Interviewer: The target is a ribosomal-protein-alanine N-acetyltransferase from Nitrososphaerota, possibly one domain of it: MKIVIRAFRPSDIEDVCRIEKESFKDPWPCYVFTYLHTKNPGSIKVALVNEKLVGYVVFDVEERDGKKVGHILNLAVEQGFRRMGIGRALMEAAISYVKGSGVNEVWLEVRESNTVARKFYLSIGFVEKGRINRYYHDEDAIVMYKEIE

The starting design is a 92-residue minibinder: QEDSKFGSDSEIDEDFVRFLRRMIRRLAFMNGGNPEGISEEELVELVKIAMEANGITNFDELFEKLEDNMSGTEVNILEKALKILKKKEEEQ

Modelled complex:
């Protein structure tokens, strides 16, 4: 099985929004993806298996205290395609992209209760660094961090 | 479950309210809780786009909904964003 990672296209919006709604209790509104793509066309990567869009990652480069940092804003893989290395491939593409922008650290937020995702992020080199109270309407976020060389 | 519904009849989109609240909380956290360090222009642009996409033309209704669900710091950020948006509309 071959995983193809490519940049998001506006024609992908229907599949991205479907997966978003199926994956999260608190889905992003569909137009947020379009807005972010318009602002920065490189900020969204999608994963395909047999020409079917099955996942995506949204990320950005931000400035904090005069330093550029990468930020993973969203990551989803369609239910039937999890545990096939797709999430890892998406994250590697995002990290590679931000590294090319001079970034040497990446941050993300994850639901405290999402032990599967937290374990996944630990397995690819993130560490837990903090907490945001009620970041989700019903739950705290764990803040995770990875240094990239 | 079945709940998502997208209306064009001035009903406020709860998914948007939750998304915006998360963005504000993230911005506050990344700036050490200091609202003056937050990018008000990006927030204003998202509010404007969300209002246009949902057919919402009543800022006061949106503001009241968000105010009930936010901290005092988050409300101050929203007020600044709304003032900026209103000023831009006057310049058009």
């Amino acid at each position: 099985m071959k995983i193809v990672i490519r940049a998001f296209r506006p024609s992908d919006i229907e599949d991205v929004c479907r997966i978003e709604k199926e994956s999260f209790k608190d889905p992003w509104p569909c137009y947020v993806f379009t807005y972010l793509h318009t602002k920065n066309p490189g900020s969204i990567k999608v994963a395909l298996v047999n020409e079917k869009l099955v996942g995506y990652v949204v990320f950005d480069v931000e400035e904090r205290d005069g330093k550029k940092v990468g930020h993973i804003l969203n990551l989803a893989v369609e239910q039937g395609f999890r545990r096939m290395g797709i999430g890892r491939a998406l994250m590697e593409a995002a990290i590679s992209y931000v590294k090319g922008s001079g970034v040497n650290e990446v941050w993300l937020e994850v639901r405290e209760s999402n032990t599967v995702a937290r374990k996944f992020y630990l397995s690819i080199g993130f560490v837990e660094k903090g907490r945001i109270n009620r970041y989700y309407h019903d739950e705290d976020a764990i803040v995770m961090y990875k240094e990239i060389e | 479950q079945e709940d998502s519904k997208f209306g064009s009849d001035s009903e406020i989109d709860e998914d948007f309210v939750r998304f915006l609240r998360r963005m504000i909380r993230r911005l506050a956290f990344m700036n050490g809780g200091n609202p003056e360090g937050i990018s008000e222009e990006e927030l204003v642009e998202l509010v404007k786009i969300a209002m246009e996409a949902n057919g919402i033309t009543n800022f006061d209704e949106l503001f009241e909904k968000l105010e009930d669900n936010m901290s005092g710091t988050e409300v101050n950020i929203l007020e600044k964003a709304l003032k900026i948006l209103k000023k831009k509309e006057e310049e058009q």

How does it sit?

Designer: Every structure and binding effect here is computed, and none is measured. The binder's first helix lays Phe16 and Phe19 on the target's Pro29, Tyr31, Trp28 and Val32. Its Arg18, Arg21, Arg22 and Arg25 line the target loops carrying Asp26 and Arg134 to His137, while Arg26, Phe29 and Met30 meet target strands. The second helix faces the target's Tyr31, Tyr35 and Lys39.

Interviewer: Is N54M, in the second helix, an upgrade?

Designer: No, it's a predicted sideways move. Asn54 only grazes the target's Tyr31, and methionine finds no lasting partner. Neighboring contacts shift without net effect, so the working design stays.

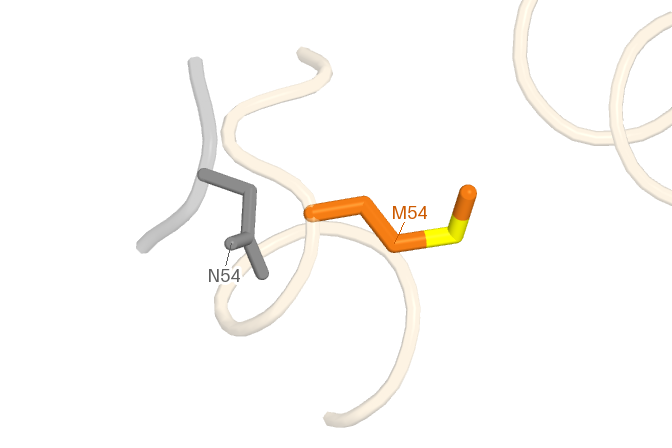
N54M, with the old binder overlaid on the new pose, old side chain gray and new orange; target residues, blue in close-ups, are too distant to appear. The close-ups each come from a single predicted structure, whose polar contacts are dashed; the discussion ignores those that don't recur across predictions.

Interviewer: Will the target be bound less tightly after R22P?

Designer: Yes, less tightly, by prediction. Arg22 forms a salt bridge with the target's Asp26 and lies against Tyr135 and Tyr136. The variant has no reliable pose, but proline removes the charge and probably disrupts the first helix.

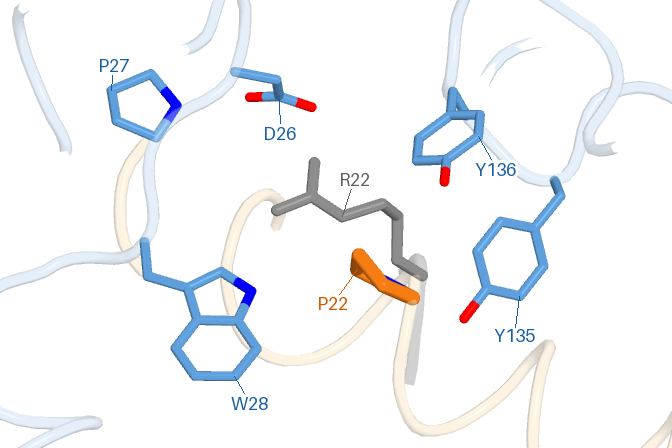
R22P beside target Asp26, Trp28, Tyr135 and Tyr136.

Interviewer: If the working design acquires R25W, which way does binding move?

Designer: Downward, the prediction says. Arg25 hydrogen-bonds to the backbone of the target's Arg134 and rests on that residue and Tyr135. A rigid ring presumably cannot copy that reach, though the variant's placement is uncertain.

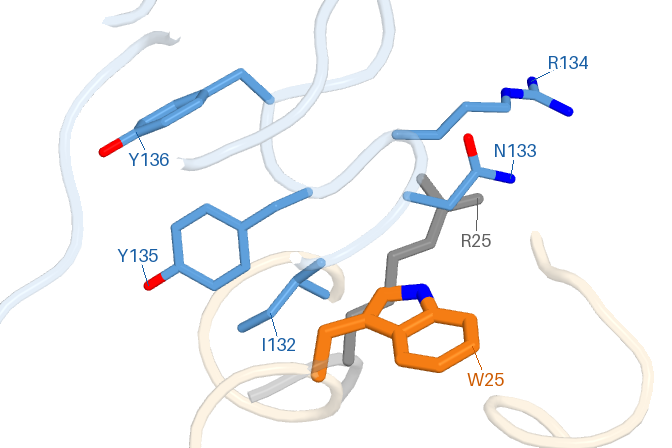
R25W beside target Ile132 through Tyr136.

Interviewer: Is R25N+A50S an upgrade?

Designer: No, it's a predicted downgrade, without a dependable pose. Asparagine may be too short for Arg25's backbone bond, while Ala50, in the second helix, only brushes the target's Tyr31. This variant cannot separate their effects.

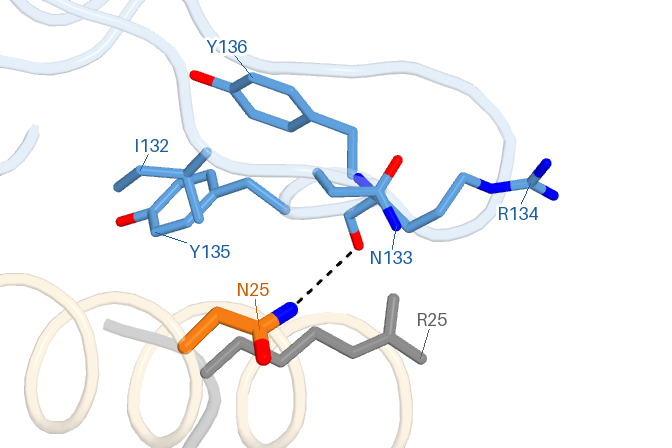
R25N beside target Ile132 through Tyr136.

Interviewer: Does E42K loosen the hold?

Designer: No, the predicted hold is tighter, and this becomes the working design. Glu42, in the second helix, gives up a salt bridge with the target's Lys39, and lysine just reaches the target's Glu62. The binder's Asn54 settles on target Tyr31, while Glu45 and Leu46 leave Tyr35. Positive charge may suit the acidic strand nearby, but the contacts hardly explain the gain.

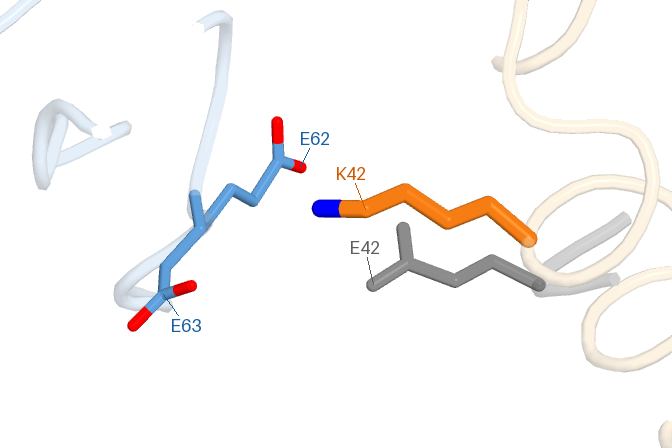
E42K near target Glu62 and Glu63, with the old binder overlaid on the new pose.

Interviewer: Suppose we add R22S. Where does binding go?

Designer: Sharply downward in the prediction, with no trustworthy pose. Serine is small and neutral, so it likely loses both the bridge to target Asp26 and the packing on Tyr135 and Tyr136.

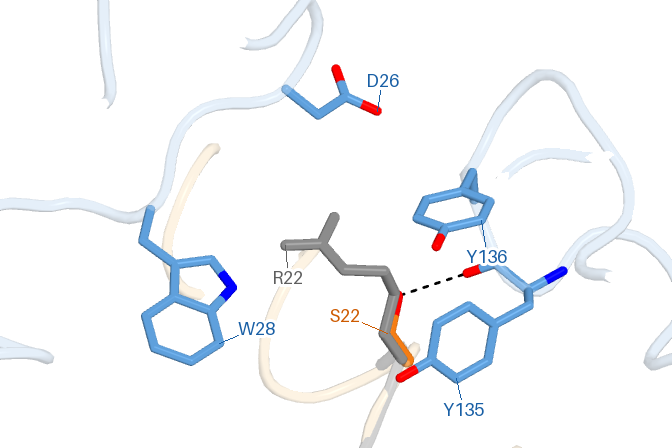
R22S beside target Asp26, Trp28, Tyr135 and Tyr136.

Interviewer: Is R25N by itself an upgrade?

Designer: No, a predicted downgrade, again with an unresolved pose. So the mutation hurts without A50S, plausibly because asparagine falls short of the target's Arg134 backbone.

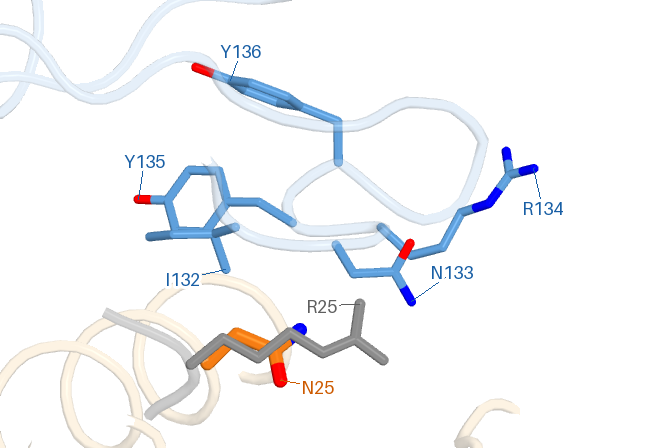
R25N alone, beside target Ile132 through Tyr136.

Interviewer: Will binding be weaker after F19R?

Designer: Yes, it's predicted to be far weaker. Phe19 covers the target's Trp28 and Val32. No convincing pose emerges, but putting a charge on that nonpolar patch is probably costly.

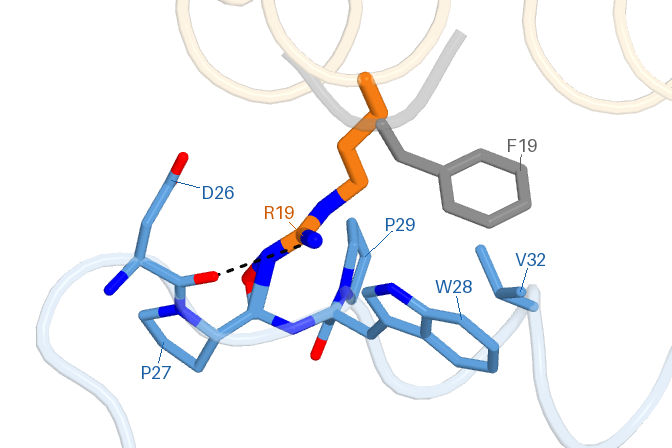
F19R beside target Asp26 through Pro29, and Val32.

Interviewer: And if that position takes F19L, which direction?

Designer: Probably nowhere; predicted binding stays flat. Leucine still covers target Trp28 and Val32, although the binder's Phe16 slips off Pro29. Hydrophobic bulk seems to matter more than aromaticity here. The working design keeps phenylalanine.

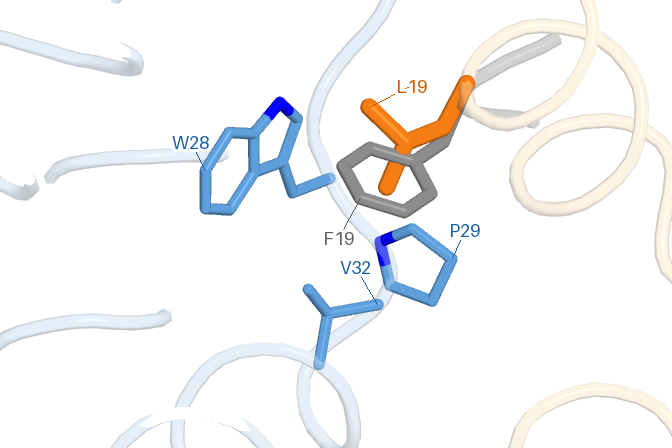
F19L beside target Trp28, Pro29 and Val32.

Interviewer: Is R21Y+F29L an upgrade?

Designer: No, it's a large predicted downgrade, and the pose is unreliable. Arg21 by now only skims the target's His137, whereas Phe29 sits on Ile132 and Val143. Shrinking that side chain could loosen the fit, but either mutation might be responsible.

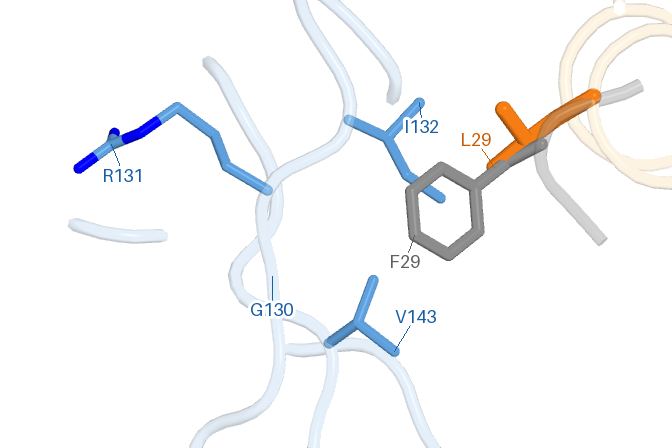
F29L beside target Gly130, Arg131, Ile132 and Val143.

Interviewer: Is the target held less tightly with I49E?

Designer: Yes, less tightly, as modelled. Ile49, in the second helix, leans on the target's Tyr35. A carboxylate is probably a poor partner for that ring, though no firm pose confirms it.

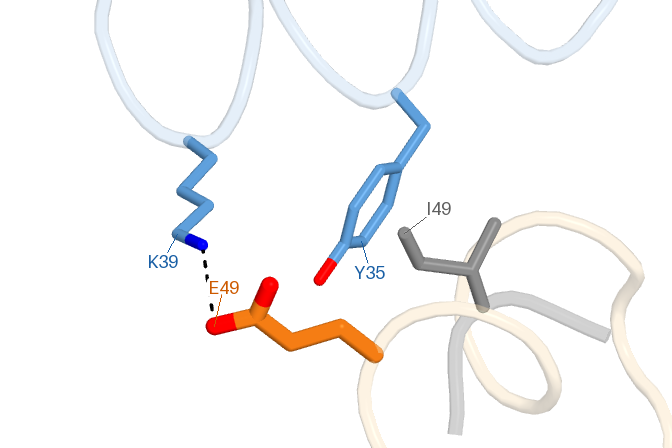
I49E beside target Tyr35 and Lys39.

Interviewer: Where would D15N+A50G take binding?

Designer: Upward, by prediction, and both mutations join the working design. Asp15, in the first helix, touches the target's Pro29; asparagine also reaches Pro27. Gly50 grazes target Tyr31, where alanine had no stable contact. The binder's Leu46 regains target Tyr35, while Phe16 leaves Pro29. Removing a negative charge near target Asp26 might help, but neither mutation is tested alone.

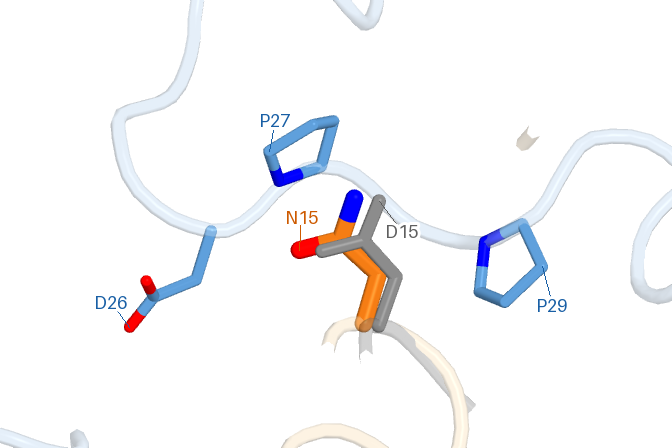
D15N beside target Asp26, Pro27 and Pro29.

Interviewer: Is the binder mutation N31Y an upgrade?

Designer: Yes, a predicted upgrade, and it's kept. Asn31, in the first helix, has no lasting target contact. Tyrosine lies against the target's Arg64 and hydrogen-bonds to the backbone of Glu63. Its reach apparently outweighs the backbone bond that the binder's Met30 loses with Arg64.

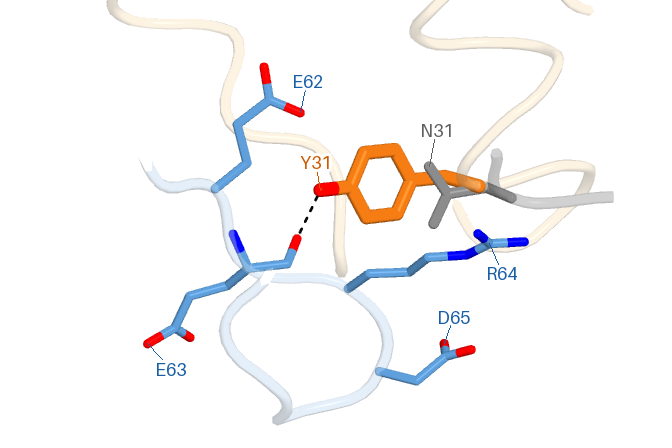
N31Y beside target Glu62, Glu63, Arg64 and Asp65.

Interviewer: Will R22N leave the target less tightly bound?

Designer: Yes, much less tightly in the prediction. Arg22 engages both the side chain and backbone of target Asp26, plus Tyr135 and Tyr136. Asparagine keeps only Tyr135. Like proline and serine, it lacks the length and charge this site seems to need.

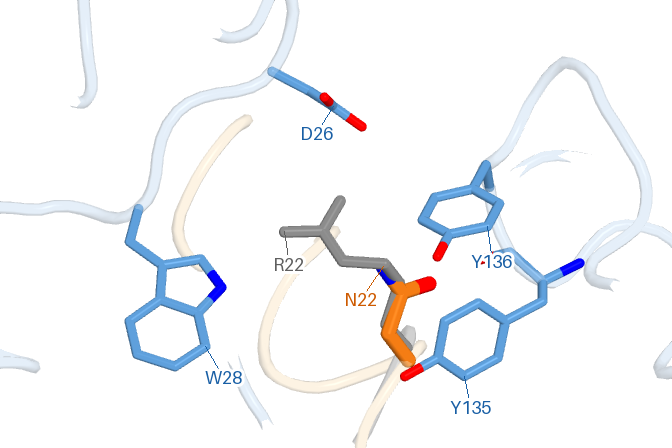
R22N beside target Asp26, Trp28, Tyr135 and Tyr136.

Interviewer: If the working design acquires N15P+R25Q, which way does it go?

Designer: Steeply downward in predicted binding. Position 15 trades the target's Pro27 for Pro29. Gln25 keeps target Tyr135 and adds Ile132, but bonds to the backbone of Asn133 instead of Arg134. The binder's Arg18 gains a salt bridge with target Asp26, yet that doesn't compensate. Losing Arg25 fits the earlier variants, though proline may contribute.

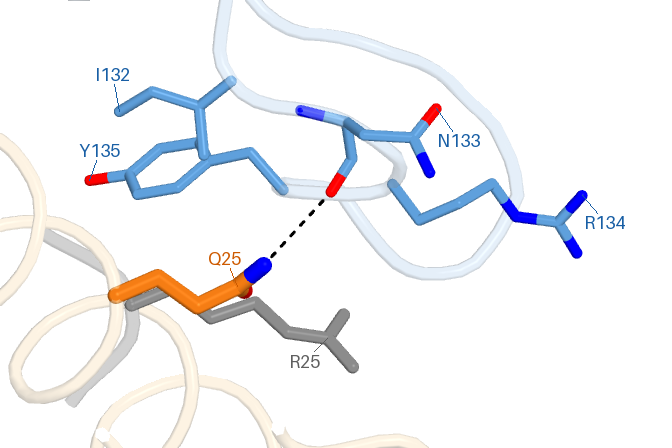
R25Q beside target Ile132 through Tyr135.

Interviewer: Is F19Q an upgrade?

Designer: No, a large predicted downgrade. Glutamine hydrogen-bonds to the target's Trp28 and Asp26 backbone, but leaves Val32, and the binder's Arg22 ends up near the like-charged target Arg111. Given that leucine is tolerated, polar bonds seem a poor substitute for nonpolar cover.

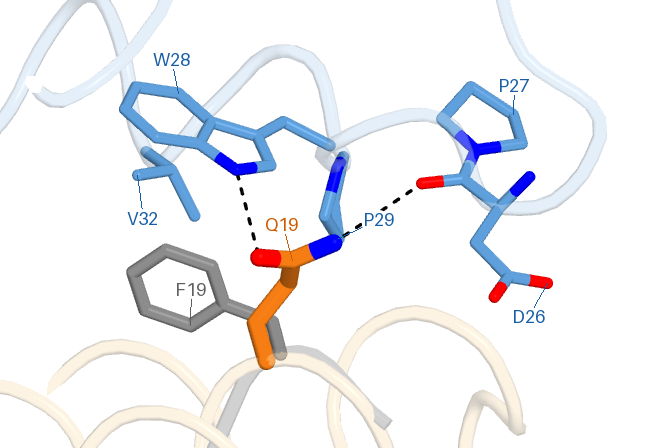
F19Q beside target Asp26 through Pro29, and Val32.

Interviewer: Does N54S weaken the grip?

Designer: Yes, the predicted grip is weaker. Asn54 now hydrogen-bonds to the target's Tyr31. Serine loses that, and the binder's Glu45 and Leu46 leave target Tyr35. The bond was absent when methionine was tried, which may explain why that mutation cost nothing.

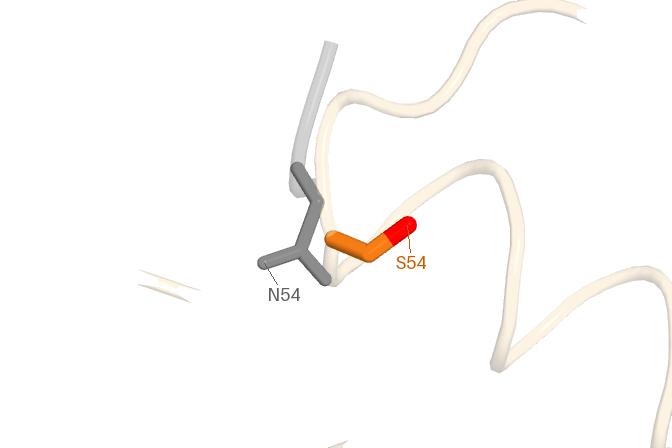
N54S, with the old binder overlaid on the new pose and no target residue near enough to draw.

Interviewer: With M30Y, which direction does binding move?

Designer: Upward, in the prediction, so it's kept. Met30, in the first helix, rests only on the target's Arg64. Tyrosine adds His71 and Trp107 and hydrogen-bonds to Glu109, suggesting a site suited to a ring with a polar tip. The binder's Arg26 exchanges its salt bridge with target Glu62 for a hydrogen bond to Tyr135.

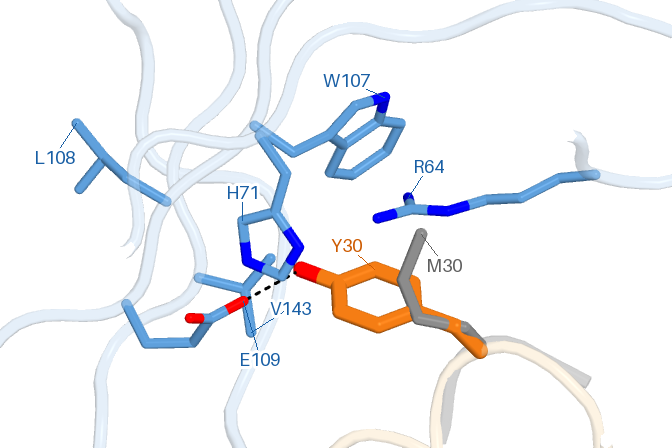
M30Y beside target Arg64, His71, Trp107, Glu109 and Val143.

Interviewer: Which design comes out best overall?

Designer: The one carrying D15N+M30Y+N31Y+E42K+A50G. It is predicted to bind far better than the start, with a confidently modelled interface: QEDSKFGSDSEIDENFVRFLRRMIRRLAFYYGGNPEGISEEKLVELVKIGMEANGITNFDELFEKLEDNMSGTEVNILEKALKILKKKEEEQ

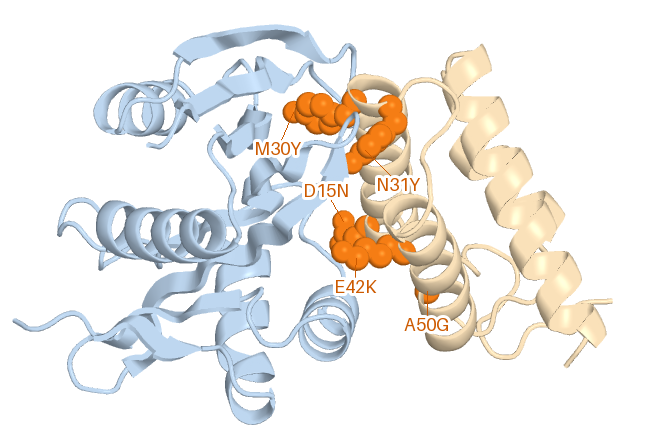
The final complex, target pale blue and binder pale orange, with side chains that differ from the start as orange spheres.

Interviewer: So what does this target want from a binder?

Designer: In the first helix, the predictions favor a hydrophobe at 19, phenylalanine or leucine, over target Trp28 and Val32. They favor arginine at 22 for Asp26 and its neighboring tyrosines, and at 25 for the Arg134 backbone. Tyrosines at 30 and 31 extend the interface across the target's strands, combining packing with hydrogen bonds. Phe29 looks worth keeping and Asn15 with Gly50 worth adopting, though that evidence comes only from paired mutations.

In the second helix, they favor lysine at 42, which bridges to target Asp60 in the final model, isoleucine at 49 against Tyr35, and asparagine at 54 for the target's Tyr31. They disfavor polar or charged side chains at 19, an acid at 49, serine at 54, and every tested replacement of Arg22 or Arg25.